Scientist: The target is a dehydratase from Cellvibrionaceae. Its sequence is: MISGKEKDYFEDCELGETLRSNGRTVAEADIHQFAGLTGDWNPLHTDAEFAKKGLFGERIAHGPLIFSLGIGLSVQIPNALPKHFIAAYGIDRVRFTAPTKIGDTIYAQLEVVKLDAKDDNLGVVTTEVKVINQRDETVCSYLAKAAVARRPKS
The binder is a 93-residue minibinder, and the starting design is: SYYGISLEALRELTAGMSLDELGVLFANGPWSREQYAVILAAIARRVHEQNPDPDSKNSQAIRNDMEYAGVSAESLIDLQDDERVREYVRRLQ

Modelled complex:
Amino acid sequence: MISGKEKDYFEDCELGETLRSNGRTVAEADIHQFAGLTGDWNPLHTDAEFAKKGLFGERIAHGPLIFSLGIGLSVQIPNALPKHFIAAYGIDRVRFTAPTKIGDTIYAQLEVVKLDAKDDNLGVVTTEVKVINQRDETVCSYLAKAAVARRPKS
Amino acid sequence: SYYGISLEALRELTAGMSLDELGVLFANGPWSREQYAVILAAIARRVHEQNPDPDSKNSQAIRNDMEYAGVSAESLIDLQDDERVREYVRRLQ
């Protein structure tokens, strides 16, 4: 785990700050719970005999499950955002770049890539999040945008 | 279609994707039959580029995915602009 530096306001954020979560091993139960929650029972995720015949030779996790687990891993990193974080502003450019198989361990790796002062009171911090497996393959990537208060004048 | 992406946009998206990316995209269904055909056509091109053997494991995976998605070899052939890829797809039947 690589934690963030303590930050109070938008101005304390630094381009290129890199963070890393602890690992999470993806279990069969994660896939079945997500299928039950979302209704996505595609046999490539849920039918072992069908998936044997598929491109990857075994079941793979839903892309959106891995994206969701990446959010959870990111939230667990201490000081990833400043103390005066306001809200999740949005998420852009979600991509699914390699399969995740049952038994794979994933990590969230974060890098601050953009700092946008919107006005005197508000800034938007853009963080590139890569969900990476135990083989250093990126399985999901996205841009997380956080609204953060700006430092008061006086 | 379920996801609402146009076939033109999907064709452009898939043209730049690796085989691994295409495989994950296919699994992120459900897609319409027409959308599955576009994705599988891109998969067939990538598999052909790597190994044109119609008896390879990846070629068998394409057959399985065609059956699952209800996509005919004829539909995939119609989406190719390279005769070598068309011939490869004919041999998947």
Both the structures and the binding outcomes discussed here come from a structure prediction model; no assay has measured any of them. The first design carries the mutation valine 24 to tryptophan in the binder. How does it fare?

Colleague: It is predicted to diminish binding, so the starting design remains the baseline. Valine 24 sits on the binder's helix 2 and packs against the target's Phe56, Ala98 and Pro99. The model can't place the tryptophan with confidence. Perhaps the much larger ring is too big for a spot that valine fills neatly.

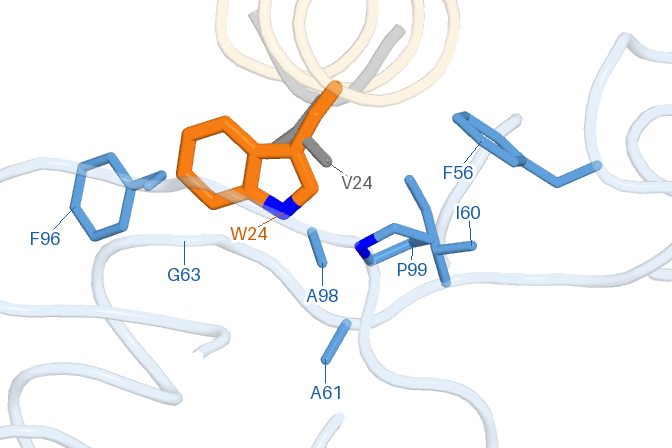
Valine 24 to tryptophan in the binder, old side chain gray and new one orange, with target residues including Phe56, Ala98 and Pro99 in blue. The close-ups each come from a single predicted structure, whose polar contacts are dashed; the description keeps to bonds found in a majority of the models.

Scientist: Next is glutamate 21 to lysine, tried on that same baseline.

Colleague: The predicted effect is negative, and the baseline stands. Glutamate 21, also on helix 2, rests against the target's Thr97. Lysine swaps a negative charge for a positive one, and its modelled position is uncertain. The charge reversal may be what hurts, though the contacts show no charged partner for the glutamate.

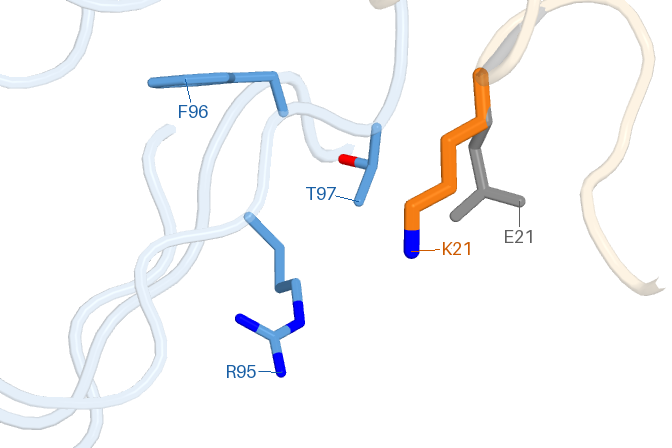
Glutamate 21 to lysine in the binder, with the target's Arg95, Phe96 and Thr97.

Scientist: Back to position 24, with a different aromatic: valine 24 to tyrosine?

Colleague: This design comes out behind in the prediction, and the baseline is unchanged. Valine's contacts with the target's Phe56, Ala98 and Pro99 give way to a tyrosine with no reliable placement. As with tryptophan, bulk is a plausible culprit, and tyrosine also brings a polar hydroxyl to a largely nonpolar patch.

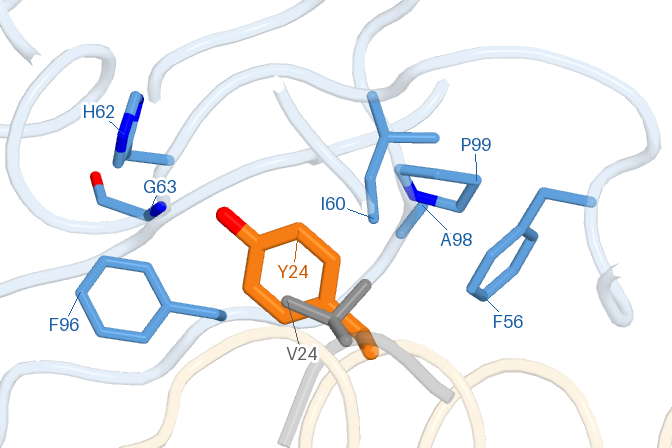
Valine 24 to tyrosine in the binder, with target residues including Phe56, Phe96, Ala98 and Pro99.

Scientist: What about alanine 27 to glutamine?

Colleague: It underperforms in silico, so it is not carried forward. On helix 2, alanine 27 lies against the target's Leu44 and Ile60, while its backbone hydrogen-bonds to the target's Asn42 and His45. The glutamine has no trustworthy pose, so the fate of those contacts is unclear. A longer, polar side chain probably suits this nonpolar contact poorly.

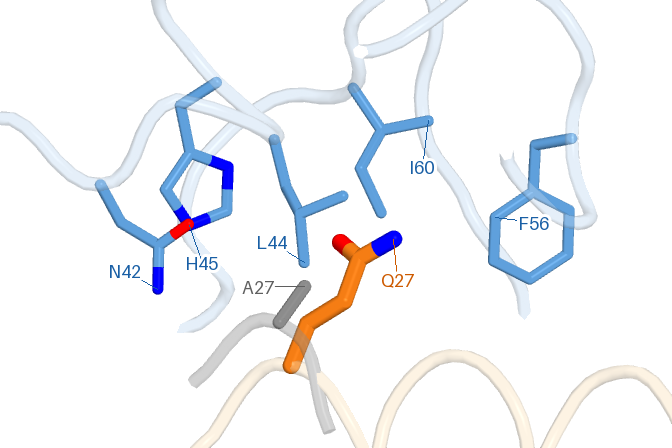
Alanine 27 to glutamine in the binder, with the target's Asn42, Leu44, His45, Phe56 and Ile60.

Scientist: If larger residues are in question at position 24, consider a smaller one: valine 24 to alanine.

Colleague: That mutation is expected to hurt as well, and the baseline holds. Alanine offers less nonpolar surface to the target's Phe56, Ala98 and Pro99, and the model is unsure of its position. Taken with the two aromatics, this suggests that valine's intermediate size suits the site.

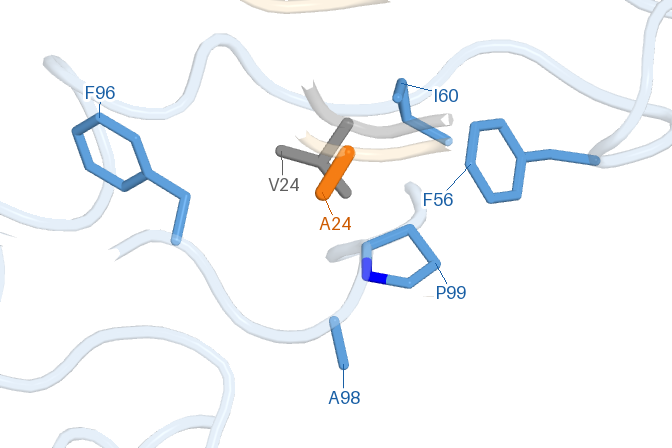
Valine 24 to alanine in the binder, with target residues including Phe56, Ala98 and Pro99.

Scientist: And glutamate 21 to methionine, which removes the charge without reversing it?

Colleague: Binding is again predicted to diminish, leaving the baseline as it was. Glutamate's contact with the target's Thr97 is replaced by a methionine that the model places without confidence. Lysine and methionine both lose the negative charge, so that charge may matter here, but this remains a guess.

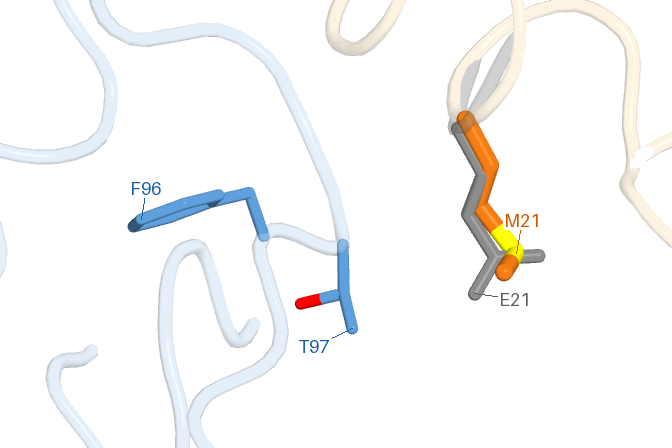
Glutamate 21 to methionine in the binder, with the target's Phe96 and Thr97.

Scientist: Moving to helix 4, what does aspartate 65 to tyrosine do?

Colleague: It is predicted to boost binding by a large margin, and it becomes the new baseline. Aspartate 65 has no lasting contact with the target. Tyrosine 65 packs on the target's Leu44, Gly54 and Leu55, and its side chain hydrogen-bonds to the backbone of Leu55. The binder's isoleucine 43 also gains contact with Leu55, while leucine 19 loses Leu55 and alanine 27 loses Ile60. A likely reason for the gain is that a broad aromatic ring covers nonpolar surface that a small charged residue leaves unused.

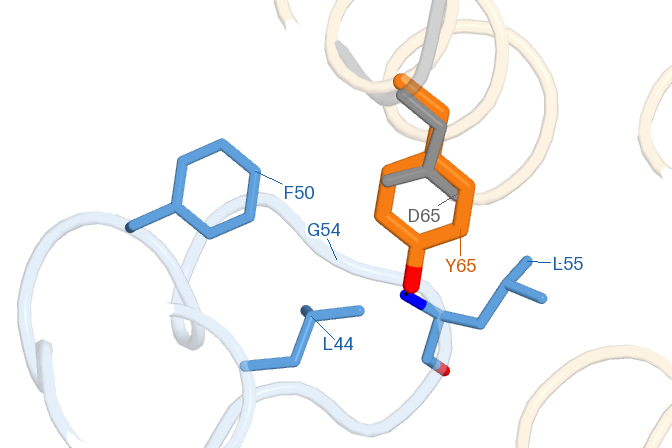
Aspartate 65 to tyrosine in the binder, with the target's Leu44, Phe50, Gly54 and Leu55.

Scientist: With tyrosine 65 in the baseline, consider its helix 4 neighbor: alanine 61 to arginine.

Colleague: The predicted effect is strongly negative, so alanine stays. Alanine 61 packs on the target's Gly54 and Leu55. Arginine keeps both contacts and adds a side-chain hydrogen bond to the backbone of Gly54, yet the binder's asparagine 58 loses Leu55. The local contacts look richer, so they don't explain the drop; crowding by a long side chain is one possibility.

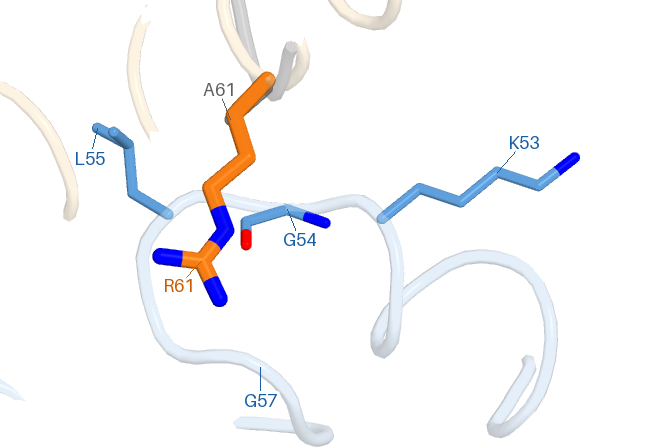
Alanine 61 to arginine in the binder, with the target's Lys53, Gly54, Leu55 and Gly57.

Scientist: Then glycine 23 to glutamate, back on helix 2?

Colleague: This one falls far behind in the prediction and is dropped. Glycine 23 makes only marginal contact with the target's Leu55 and Phe56. The glutamate can't be placed reliably. Putting a charged, bulkier side chain beside two nonpolar residues is probably unfavorable.

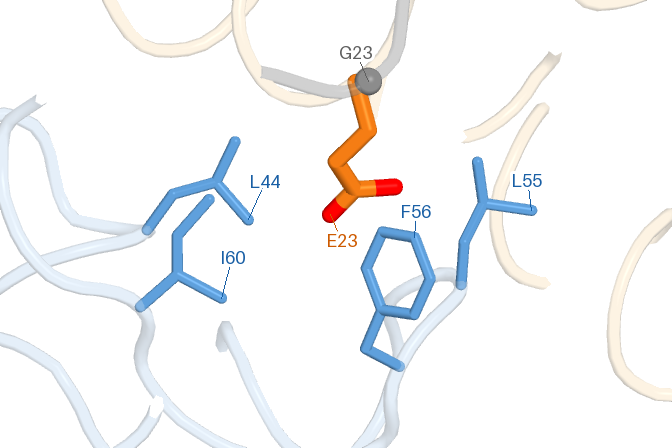
Glycine 23 to glutamate in the binder, with the target's Leu44, Leu55, Phe56 and Ile60.

Scientist: Since an aromatic is now in the baseline at position 65, does one work at position 61? The mutation is alanine 61 to tyrosine.

Colleague: It is expected to hurt badly, and the baseline keeps its alanine. Tyrosine 61 holds on to the target's Gly54 and Leu55 and adds Lys53. Elsewhere in the binder, leucine 19, alanine 27 and asparagine 28 gain contacts, while isoleucine 43 and asparagine 58 both lose Leu55. Counting contacts would not foretell this result; the side chain's size may disturb the packing around it.

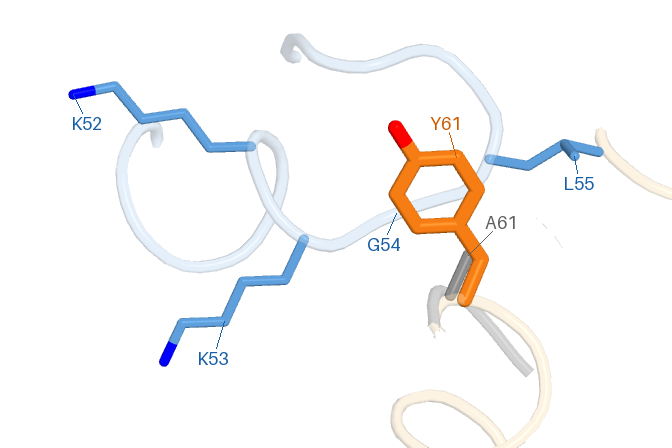
Alanine 61 to tyrosine in the binder, with the target's Lys52, Lys53, Gly54 and Leu55.

Scientist: Would something uncharged and smaller than arginine do better there, as in alanine 61 to glutamine?

Colleague: No, it underperforms in silico by a wide margin, and the baseline doesn't move. Alanine's packing on the target's Gly54 and Leu55 gives way to a glutamine of uncertain pose. Arginine, tyrosine and glutamine differ in charge and aromaticity but are all larger than alanine, so size is the simplest shared explanation.

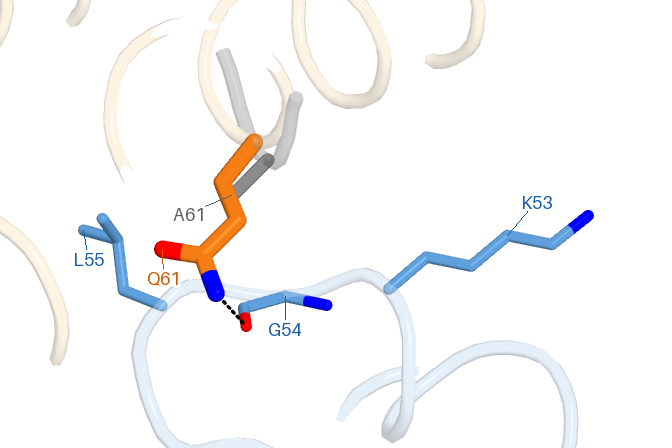
Alanine 61 to glutamine in the binder, with the target's Lys53, Gly54 and Leu55.

Scientist: Next, asparagine 28 to aspartate on helix 2. The two are nearly the same size, but one is charged.

Colleague: This design comes out ahead in the prediction and becomes the baseline, alongside tyrosine 65. In the previous baseline, asparagine 28 only grazes the target's Gly63, Pro64 and Phe96. The aspartate side chain hydrogen-bonds to the target's His45 and to the backbone of Gly63. It also sits near the target's Asp40, a like charge that should count against it; the new hydrogen bonds presumably outweigh that.

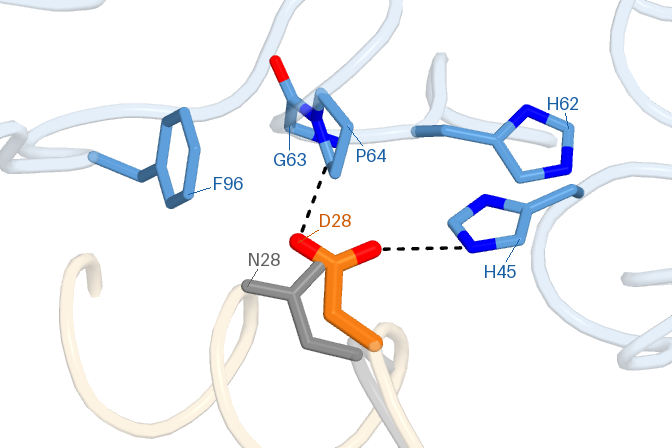
Asparagine 28 to aspartate in the binder, with the target's His45, His62, Gly63, Pro64 and Phe96.

Scientist: Glutamine is polar, so what of a nonpolar replacement next door, alanine 27 to isoleucine?

Colleague: Binding is predicted to diminish sharply, so alanine 27 stays. Isoleucine packs on more of the target, touching Leu44, His45, Phe56 and Ile60, and the binder's valine 24 gains Phe56. However, the backbone hydrogen bond to His45 disappears, leaving only the one to Asn42. Extra bulk may be pushing the helix out of its preferred position.

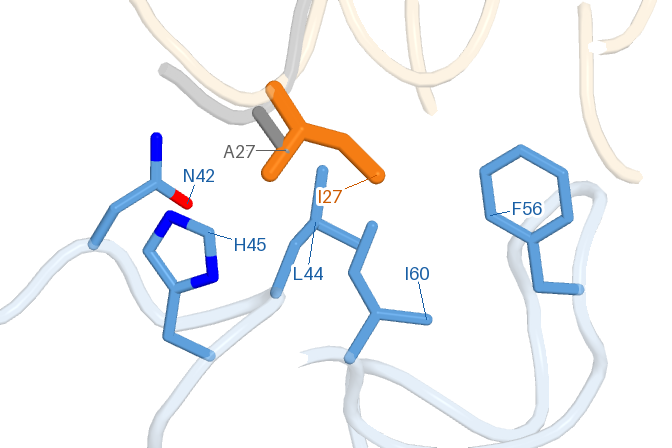
Alanine 27 to isoleucine in the binder, with the target's Asn42, Leu44, His45, Phe56 and Ile60.

Scientist: And glutamate 21 to leucine?

Colleague: The predicted effect is negative, and large; the baseline is unaltered. Leucine packs on the target's Thr97 just as glutamate does, so the contacts don't account for the loss. Lysine, methionine and leucine all lack glutamate's negative charge, which fits the earlier suspicion without proving it.

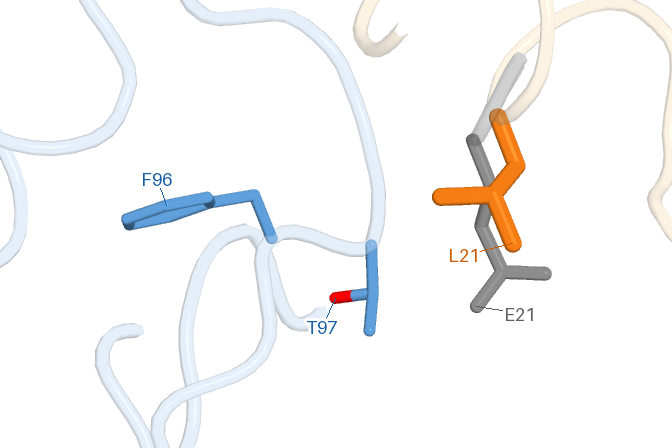
Glutamate 21 to leucine in the binder, with the target's Phe96 and Thr97.

Scientist: On helix 4 again, what does asparagine 64 to glutamate do?

Colleague: Very little: it is predicted to leave binding about the same, and the baseline is kept. Asparagine 64 packs on the target's Lys53 and hydrogen-bonds through its side chain to that residue's backbone. Glutamate keeps the packing but loses the hydrogen bond. Its negative charge near a positive lysine may offset the loss.

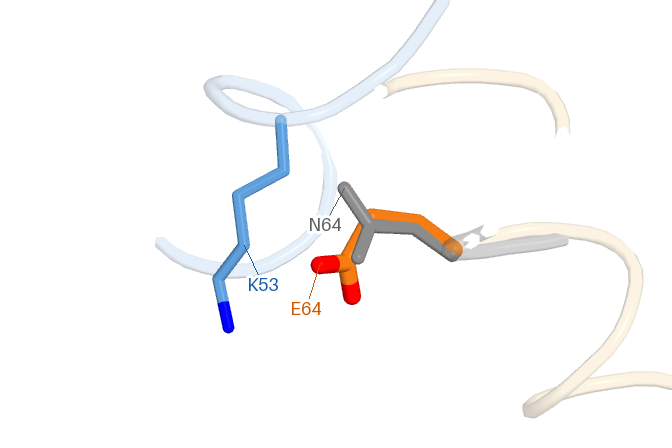
Asparagine 64 to glutamate in the binder, with the target's Lys53.

Scientist: Does a large aromatic help at the edge of helix 2, with aspartate 20 to tryptophan?

Colleague: It is expected to hurt, so aspartate 20 remains in the baseline. Aspartate touches only the target's Pro99, whereas tryptophan reaches Phe56, Ala98, Pro99 and Glu137. That wider contact brings no predicted benefit, and the contacts don't say why.

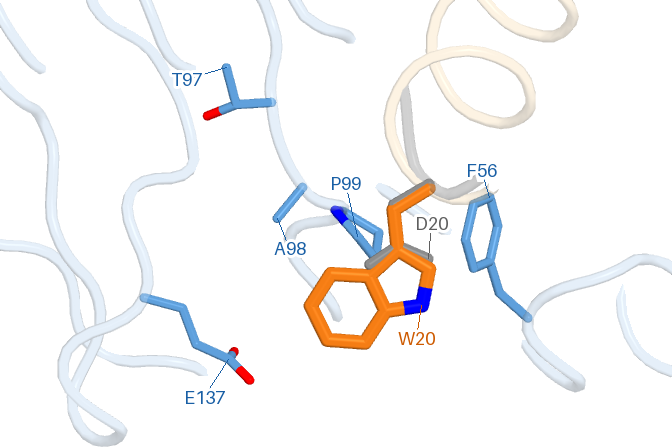
Aspartate 20 to tryptophan in the binder, with the target's Phe56, Thr97, Ala98, Pro99 and Glu137.

Scientist: Now position 64 once more, this time asparagine 64 to histidine.

Colleague: It outperforms the baseline in silico and replaces it. Asparagine's packing on the target's Lys53 is kept, and histidine adds packing on Phe50. Its side chain hydrogen-bonds to the backbone of Phe50 instead of that of Lys53. An aromatic ring that can also hydrogen-bond seems well suited to this spot.

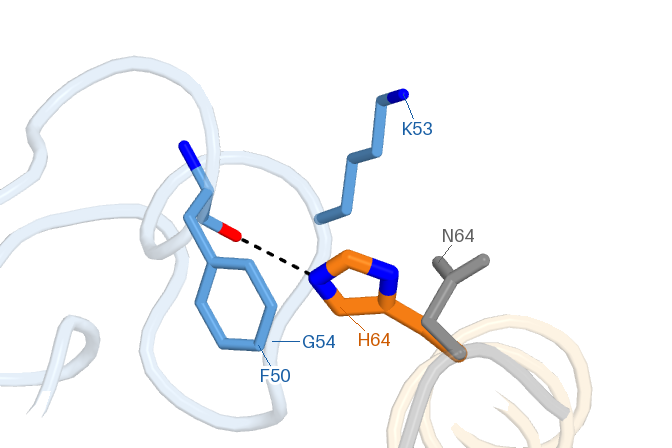
Asparagine 64 to histidine in the binder, with the target's Phe50, Lys53 and Gly54.

Scientist: So which design is the overall best, and what does it contain?

Colleague: It is this last one, with aspartate 65 to tyrosine, asparagine 28 to aspartate and asparagine 64 to histidine together. It is predicted to bind far better than the starting design, and its modelled interface is confident. Its sequence is: SYYGISLEALRELTAGMSLDELGVLFADGPWSREQYAVILAAIARRVHEQNPDPDSKNSQAIRHYMEYAGVSAESLIDLQDDERVREYVRRLQ

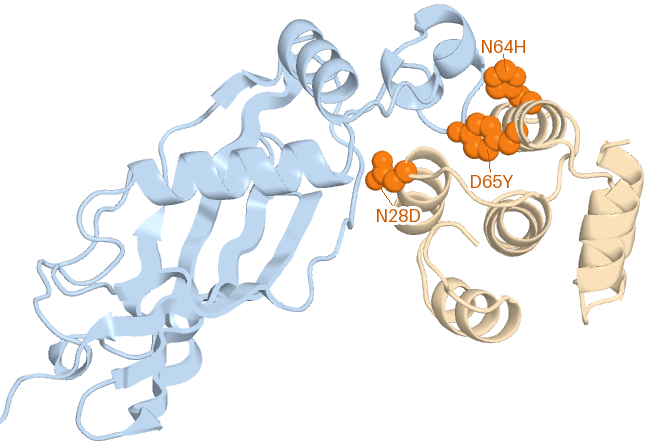
The whole final complex, target pale blue and binder pale orange, with the side chains that differ from the start shown as orange spheres.

Scientist: What does this target want from a binder, then?

Colleague: The predictions favor two helices with different jobs. On helix 4, position 65 wants a broad aromatic that can hydrogen-bond, covering the target's Leu44, Gly54 and Leu55. Position 64 favors histidine against Phe50 and Lys53, while asparagine and glutamate there come out about equal. Position 61 wants to stay small, since all three larger residues are predicted to be much worse.

On helix 2, position 28 favors aspartate, which pairs with the target's His45 and the backbone of Gly63 despite nearby Asp40. Position 27 favors alanine, whose backbone bonds to Asn42 and His45; neither a polar nor a nonpolar enlargement helps. Position 24 favors valine over both larger and smaller residues. Position 21 favors glutamate, for reasons the contacts leave open, and glycine 23 and aspartate 20 are best left alone on the single replacement tried at each.

The thing to avoid is adding bulk just to gain contacts. At positions 20, 27 and 61, larger side chains touch more of the target and are still predicted to bind worse. The gains come where a residue with little or modest contact is replaced by one that both fits and hydrogen-bonds.